The nanobody covered a mixed surface on a bacterial SCP-2 sterol transfer family protein, where largely nonpolar helical residues lay beside strands and a short polar loop. All structures and binding outcomes described here came from computation, and none was tested experimentally.

Target sequence: MIDQLFHDMEQQCDTTKVAKETSYYFSVDEARKTVFLSADGCRVVDGKATETADCVCKTSYTFLTRIWHEGYVPGVKDFLSGSIKSNNPAALQDLLKACGKI

Starting nanobody: EVQLVESGGGLVQAGGSLRLSCVASGINVSRSLLAWYRQPPGNERDWVATILVSETEYADSVKGRFTVSRDNAKNTLYLQMNSLEPEDTATYYCWDNFNDIWGQGTLVTVSS

In silico complex, binder last:
Amino acid sequence: MIDQLFHDMEQQCDTTKVAKETSYYFSVDEARKTVFLSADGCRVVDGKATETADCVCKTSYTFLTRIWHEGYVPGVKDFLSGSIKSNNPAALQDLLKACGKI
Amino acid sequence: EVQLVESGGGLVQAGGSLRLSCVASGINVSRSLLAWYRQPPGNERDWVATILVSETEYADSVKGRFTVSRDNAKNTLYLQMNSLEPEDTATYYCWDNFNDIWGQGTLVTVSS
Repeated sequence: MIDQLFHDMEQQCDTTKVAKETSYYFSVDEARKTVFLSADGCRVVDGKATETADCVCKTSYTFLTRIWHEGYVPGVKDFLSGSIKSNNPAALQDLLKACGKI
Repeated sequence: EVQLVESGGGLVQAGGSLRLSCVASGINVSRSLLAWYRQPPGNERDWVATILVSETEYADSVKGRFTVSRDNAKNTLYLQMNSLEPEDTATYYCWDNFNDIWGQGTLVTVSS
């Protein structure tokens, strides 16, 4: 239900705390999603909507649901193990904070 | 293309200090998960320290003696090594977690 998770993300983000427009490219198993986070809203697009996302994030649906539904906060160990990979973990943290997940 | 180039290694007497540098290109040091590893002669590569933004972690063997830091303007990662001991002798590597890229290493030799 990856599509539903990203739809919920689009609806749940509190963008009043977003200081800078940030783009995200997610690879979640076989799904590809682009997220644009700004003060004006959170918008999710199927596939790769930009060649220059500020944050690239690779993970599994299983790991993402631990974060999104079970309140798990990813740490350095999860990046070292490869459960989640990102070229910009700080920006990923900002998105999760905007959506109230951490 | 991502590249990491270490420098600053050399011969130092026990109790001495040395600062290693890792100049990065193709990644932004300010936002990346980066680490230092070391490979003592004849041994496997061991984790030394990790930095992610403001969070740092250290192997128990180096806590209190080594400090990882970075200079974002120079896109450079540092390892400050104090109170060096002969067992710190190793080739030191920087590593970029996301791309799984290693530098070529810089040799540190600590003499008794």

Residues are numbered sequentially along each chain, without an antibody numbering scheme. At the start, binder L33, W95 and L52 rested against the target's helical F79, L80 and P89, respectively, and binder N97 hydrogen-bonded to the F79 backbone. Binder R31 met target loop residue N88, while binder F98 lay across strand residues V56, K58, K85 and S86 and loop residue N87. Each design was made from, and compared with, the best so far, called the reference.

## Design 1: positions 31 and 98

The swaps R31K in CDR1 and F98L in CDR3 gave much lower predicted affinity, and neither was kept. The original side chains had touched target N88 and the strands, but the variant could not be placed reliably, so contacts could not show which swap mattered.

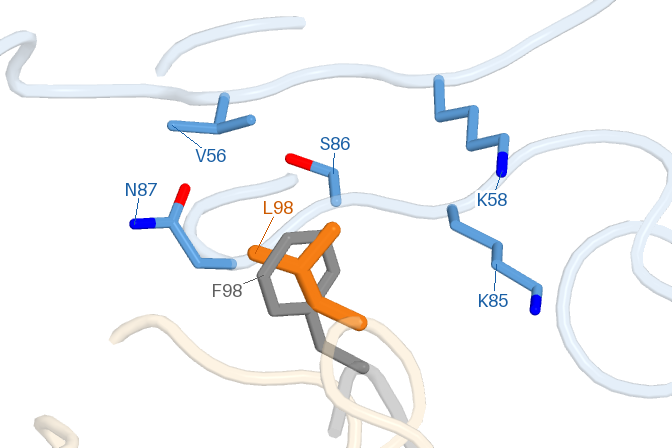
F98L beside target V56, K58 and K85 to N87, with the old side chain gray, the new one orange and target residues blue. These views use one predicted model apiece and draw its polar contacts as dashes; the description keeps to bonds found in a majority of the models.

## Design 2: positions 52 and 53

With L52M and V53N in CDR2, the modelled interface improved, and this design became the reference. M52 retained leucine's contact with target P89 and also reached V76 and F79. Where valine had only grazed target A90, N53 rested against it and hydrogen-bonded to its backbone. Either methionine's flexible reach or the new amide could have helped.

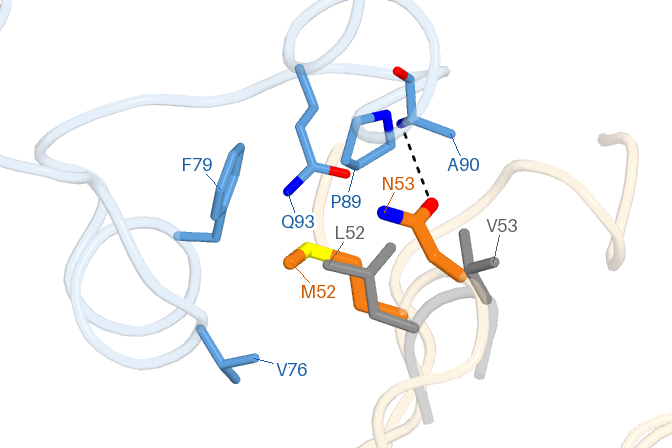
L52M and V53N with target V76, F79, P89, A90 and Q93.

## Design 3: positions 33 and 98

Combining L33G in CDR1 with F98S lowered predicted affinity sharply, leaving the reference unchanged. No dependable binding arrangement emerged. Both swaps removed nonpolar bulk, which plausibly left target F79 and the strands poorly covered.

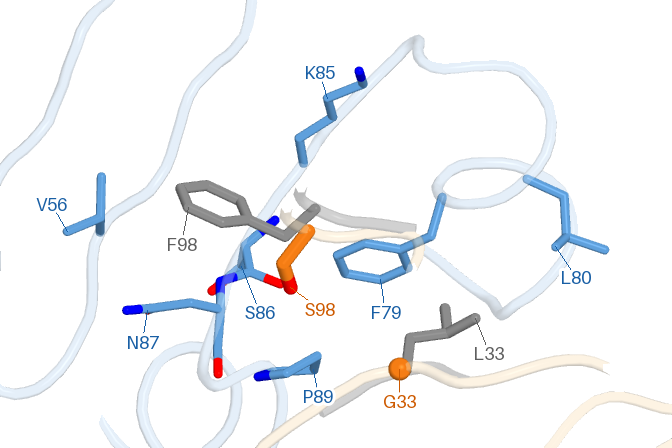
F98S and L33G, laid onto the reference pose, with target V56, F79, L80, K85 to N87 and P89.

## Design 4: positions 33 and 98

The modelled interface deteriorated with L33I and F98Y, and both were dropped. I33 kept target F79 and added P89, while Y98 gained a backbone hydrogen bond with target K85 but lost K58. That loss or isoleucine's branched shape may have outweighed the additions.

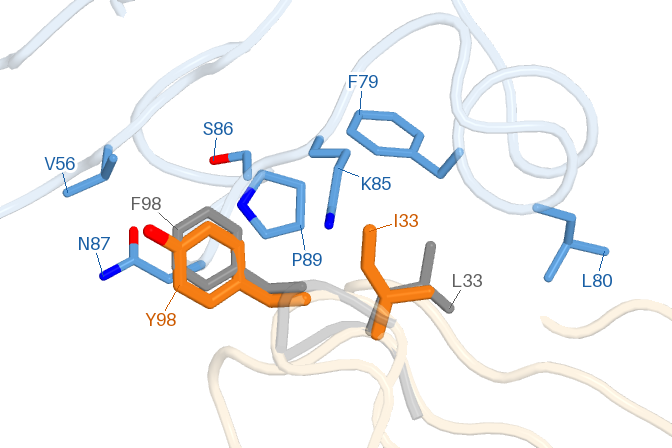
F98Y and L33I among target V56, F79, L80, K85 to N87 and P89.

## Design 5: positions 33 and 53

L33M with N53R gave lower predicted affinity, so the reference stood. M33 reached target L80 as well as F79. Binder W47 replaced W95 against L80, and binder E55 met target V76. R53 exchanged the backbone bond to target A90 for a hydrogen bond to Q93, but brought its positive charge near target K97, a possible source of repulsion.

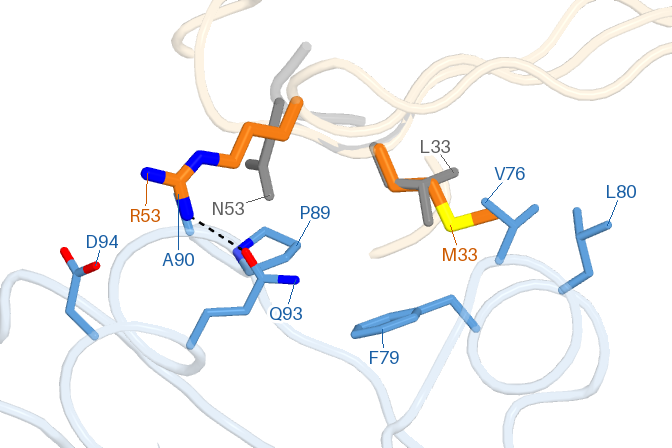
N53R and L33M with target V76, F79, L80, P89, A90, Q93 and D94.

## Design 6: positions 32 and 100

After S32R in CDR1 and D100E in CDR3, predicted affinity was far lower, and the pair was discarded. Both original residues had made only glancing contact. R32 now lay against target N87 and bonded to its backbone, E100 formed a salt bridge with target K85, and binder E55 met target V76. These apparent gains did not explain the outcome.

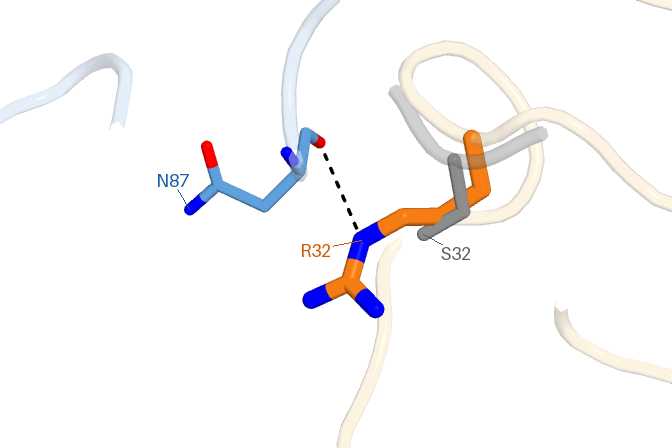
S32R beside target N87.

## Design 7: positions 55 and 95

E55L in CDR2 and W95N in CDR3 left predicted affinity about the same and were not adopted. E55 had skimmed target V76 and W95 had covered L80, whereas neither replacement held a steady contact. Binder framework residue W47 took up L80, perhaps compensating for the missing tryptophan.

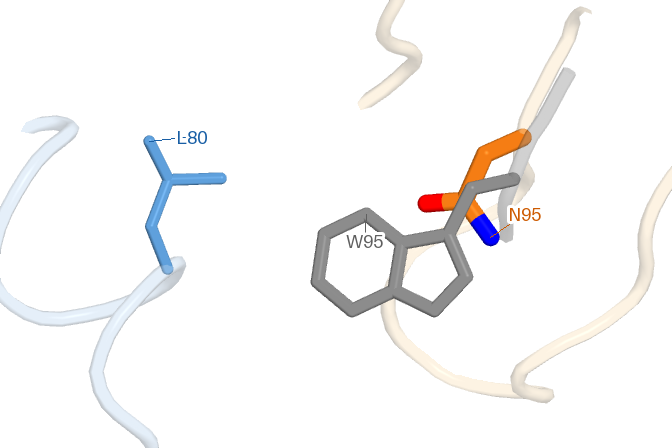
W95N beside target L80.

## Design 8: positions 32 and 98

With S32H and F98Q, the modelled interface deteriorated greatly, and the reference was retained. The variant's position on the target was uncertain. Polar glutamine may have been a poor substitute for the ring against the strands, or histidine too bulky where serine had brushed target N87.

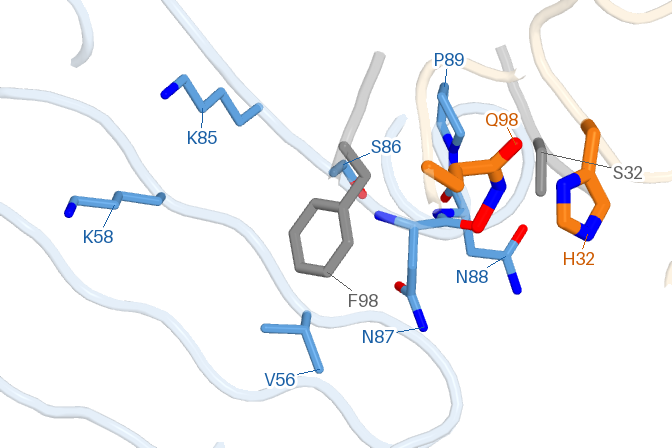
F98Q and S32H with target V56, K58 and K85 to P89.

## Design 9: positions 31 and 98

Pairing R31L with F98L left predicted affinity essentially level, and the reference stayed. L31 still met target N88, and L98 preserved phenylalanine's contacts. Binder W47 gained target L80, while binder N97 gained contact with K85 and a bond to the S86 backbone. Leucine could therefore serve at 98, suggesting that the loss in design 1 involved K31, alone or in combination.

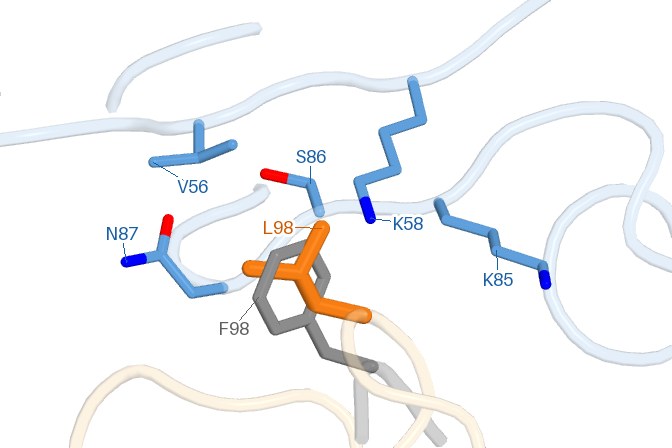
F98L against target V56, K58 and K85 to N87.

## Design 10: positions 55 and 97

E55Y and N97M produced much lower predicted affinity and were set aside. The complex was too uncertain for its contacts to be read. Methionine's side chain could not reproduce the hydrogen bond from N97 to the target F79 backbone, a plausible cost, although tyrosine near target V76 may also have interfered.

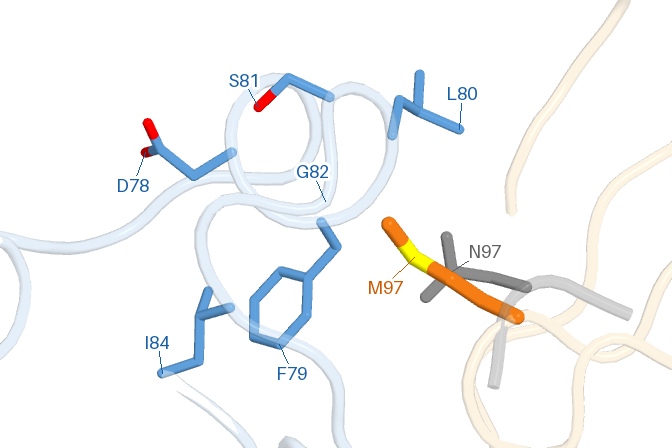
N97M with target D78 to G82 and I84.

## Design 11: positions 31 and 32

The CDR1 swaps R31L and S32A raised predicted affinity, and both entered the reference. Like their predecessors, L31 lay against target N88 and A32 scarcely reached N87. Elsewhere, binder N53 gained a hydrogen bond to target Q93. The less polar pair may have subtly adjusted how the loops sat, but its own contacts offered no explanation.

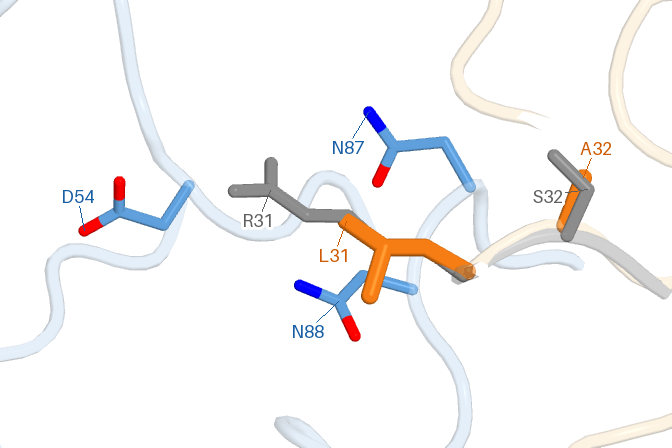
R31L and S32A with target D54, N87 and N88.

## Design 12: positions 57 and 98

E57D in CDR2 together with F98W made the modelled interface deteriorate markedly, so neither was retained. The shorter D57 lost glutamate's contact with target V76, and W98 lost K58 despite its larger ring. Insufficient reach at one site and an awkward fit at the other were both possible causes.

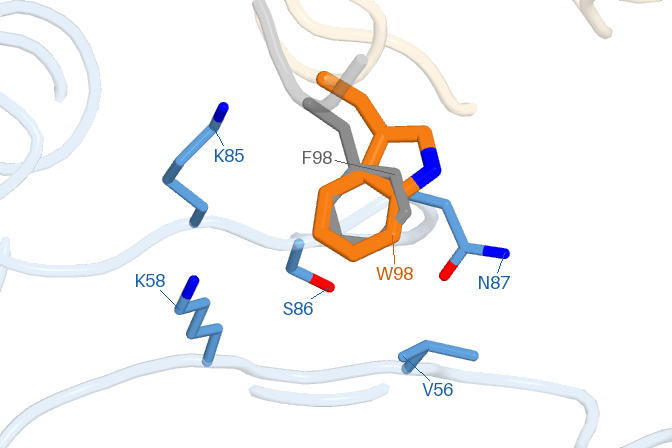
F98W against target V56, K58 and K85 to N87.

## Design 13: positions 33 and 98

For L33F with F98L, predicted affinity was higher, making this the new reference. Leucine at 33 had touched target F79, whereas phenylalanine spanned V76, F79 and L80. L98 kept the strand contacts, and binder W47 and N97 gained the same contacts as in design 9. Since that design had shown no improvement, broader coverage by F33 seemed the likelier contributor, though it was never tested alone.

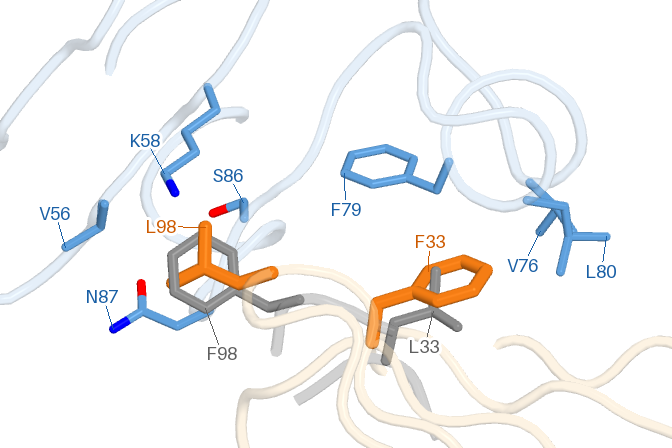
F98L and L33F with target V56, K58, V76, F79, L80, S86 and N87.

## Design 14: positions 33 and 53

F33H and N53S sent predicted affinity far lower and were rejected. With no trustworthy placement, any explanation was tentative. Histidine was more polar than the ring that had covered target V76, F79 and L80, and serine may have been too short to bond to the target A90 backbone.

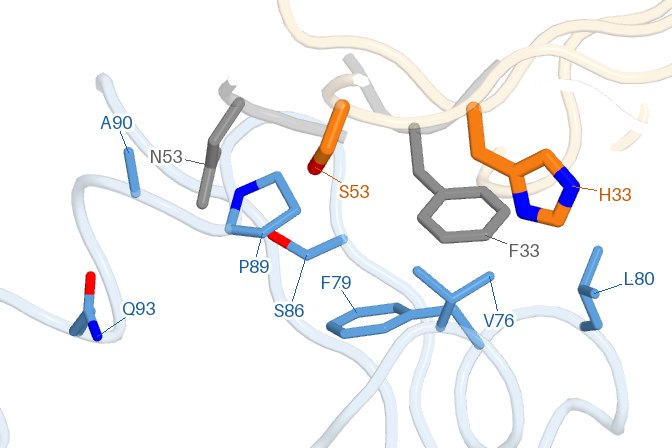
F33H and N53S with target V76, F79, L80, S86, P89, A90 and Q93.

## Design 15: positions 31 and 33

Under L31I and F33W, the modelled interface deteriorated severely, and the reference held. Both swaps preserved hydrophobic character, yet no reliable complex resulted. Tryptophan may have been too large for the helical patch, or isoleucine's branching unsuitable beside target N88.

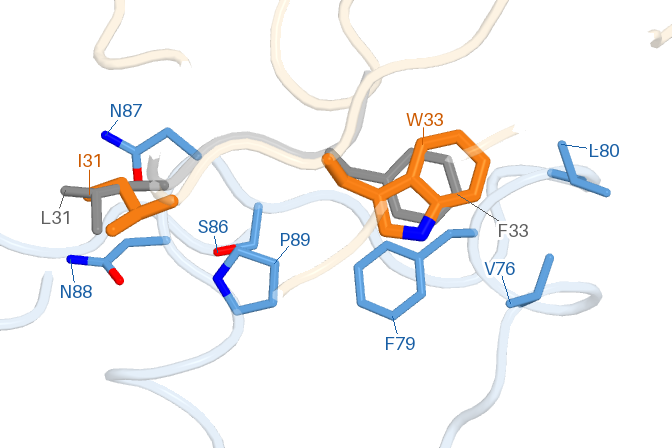
F33W and L31I with target V76, F79, L80 and S86 to P89.

## Design 16: positions 54 and 98

S54E in CDR2 and the reversal L98F made little difference to predicted affinity and were not carried forward. Neither residue at 54 engaged the target steadily, and F98 covered the same residues as leucine. Binder N97 gained a bond to the target I84 backbone while N53 lost its bond to target A90, changes that may have offset each other.

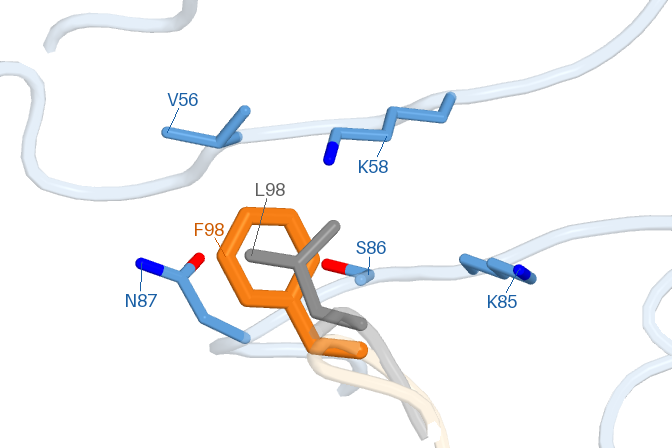
L98F against target V56, K58 and K85 to N87.

## What the predictions favored

Design 13 was the best overall, carrying R31L, S32A, L33F, L52M, V53N and F98L. Its interface was modelled with confidence, and its predicted affinity was far higher than that of the starting nanobody.

Final nanobody: EVQLVESGGGLVQAGGSLRLSCVASGINVSLAFLAWYRQPPGNERDWVATIMNSETEYADSVKGRFTVSRDNAKNTLYLQMNSLEPEDTATYYCWDNLNDIWGQGTLVTVSS

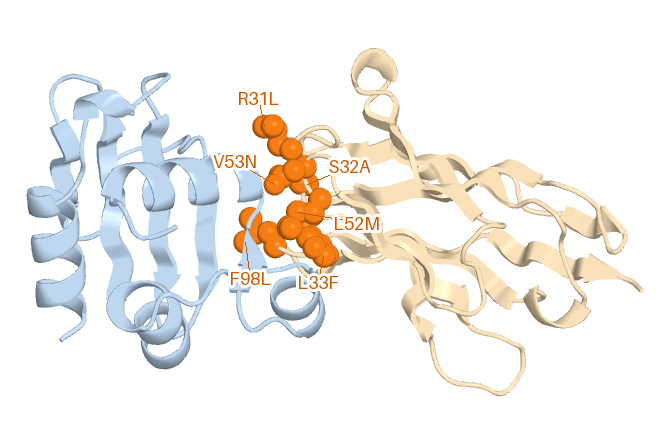
The final complex, with the target pale blue, the binder pale orange and side chains changed from the start as orange spheres.

The predictions favored well-fitted nonpolar cover on two target patches. On the helices, binder F33 spanned V76, F79 and L80, and binder M52 covered F79 and P89, supported by binder W47 against L80 and T50 and E57 against V76. On the strands, leucine or phenylalanine suited binder position 98.

Around these patches, the favored design placed neutral amides against the target backbone, with binder N53 bonding to A90 and binder N97 to F79 and S86. Beside the target loop, leucine and alanine were preferred as a pair at binder positions 31 and 32.

Because swaps came in pairs, the choices to avoid were less certain. Predicted affinity fell in designs with glycine, isoleucine, methionine, histidine or tryptophan at binder position 33, and serine, glutamine, tyrosine or tryptophan at 98. It also fell in those carrying K31, a bulky residue at 32, or a replacement for N53, E57 or N97. Overall, the predictions favored matched nonpolar shape and neutral hydrogen bonding over extra bulk or added charged contacts.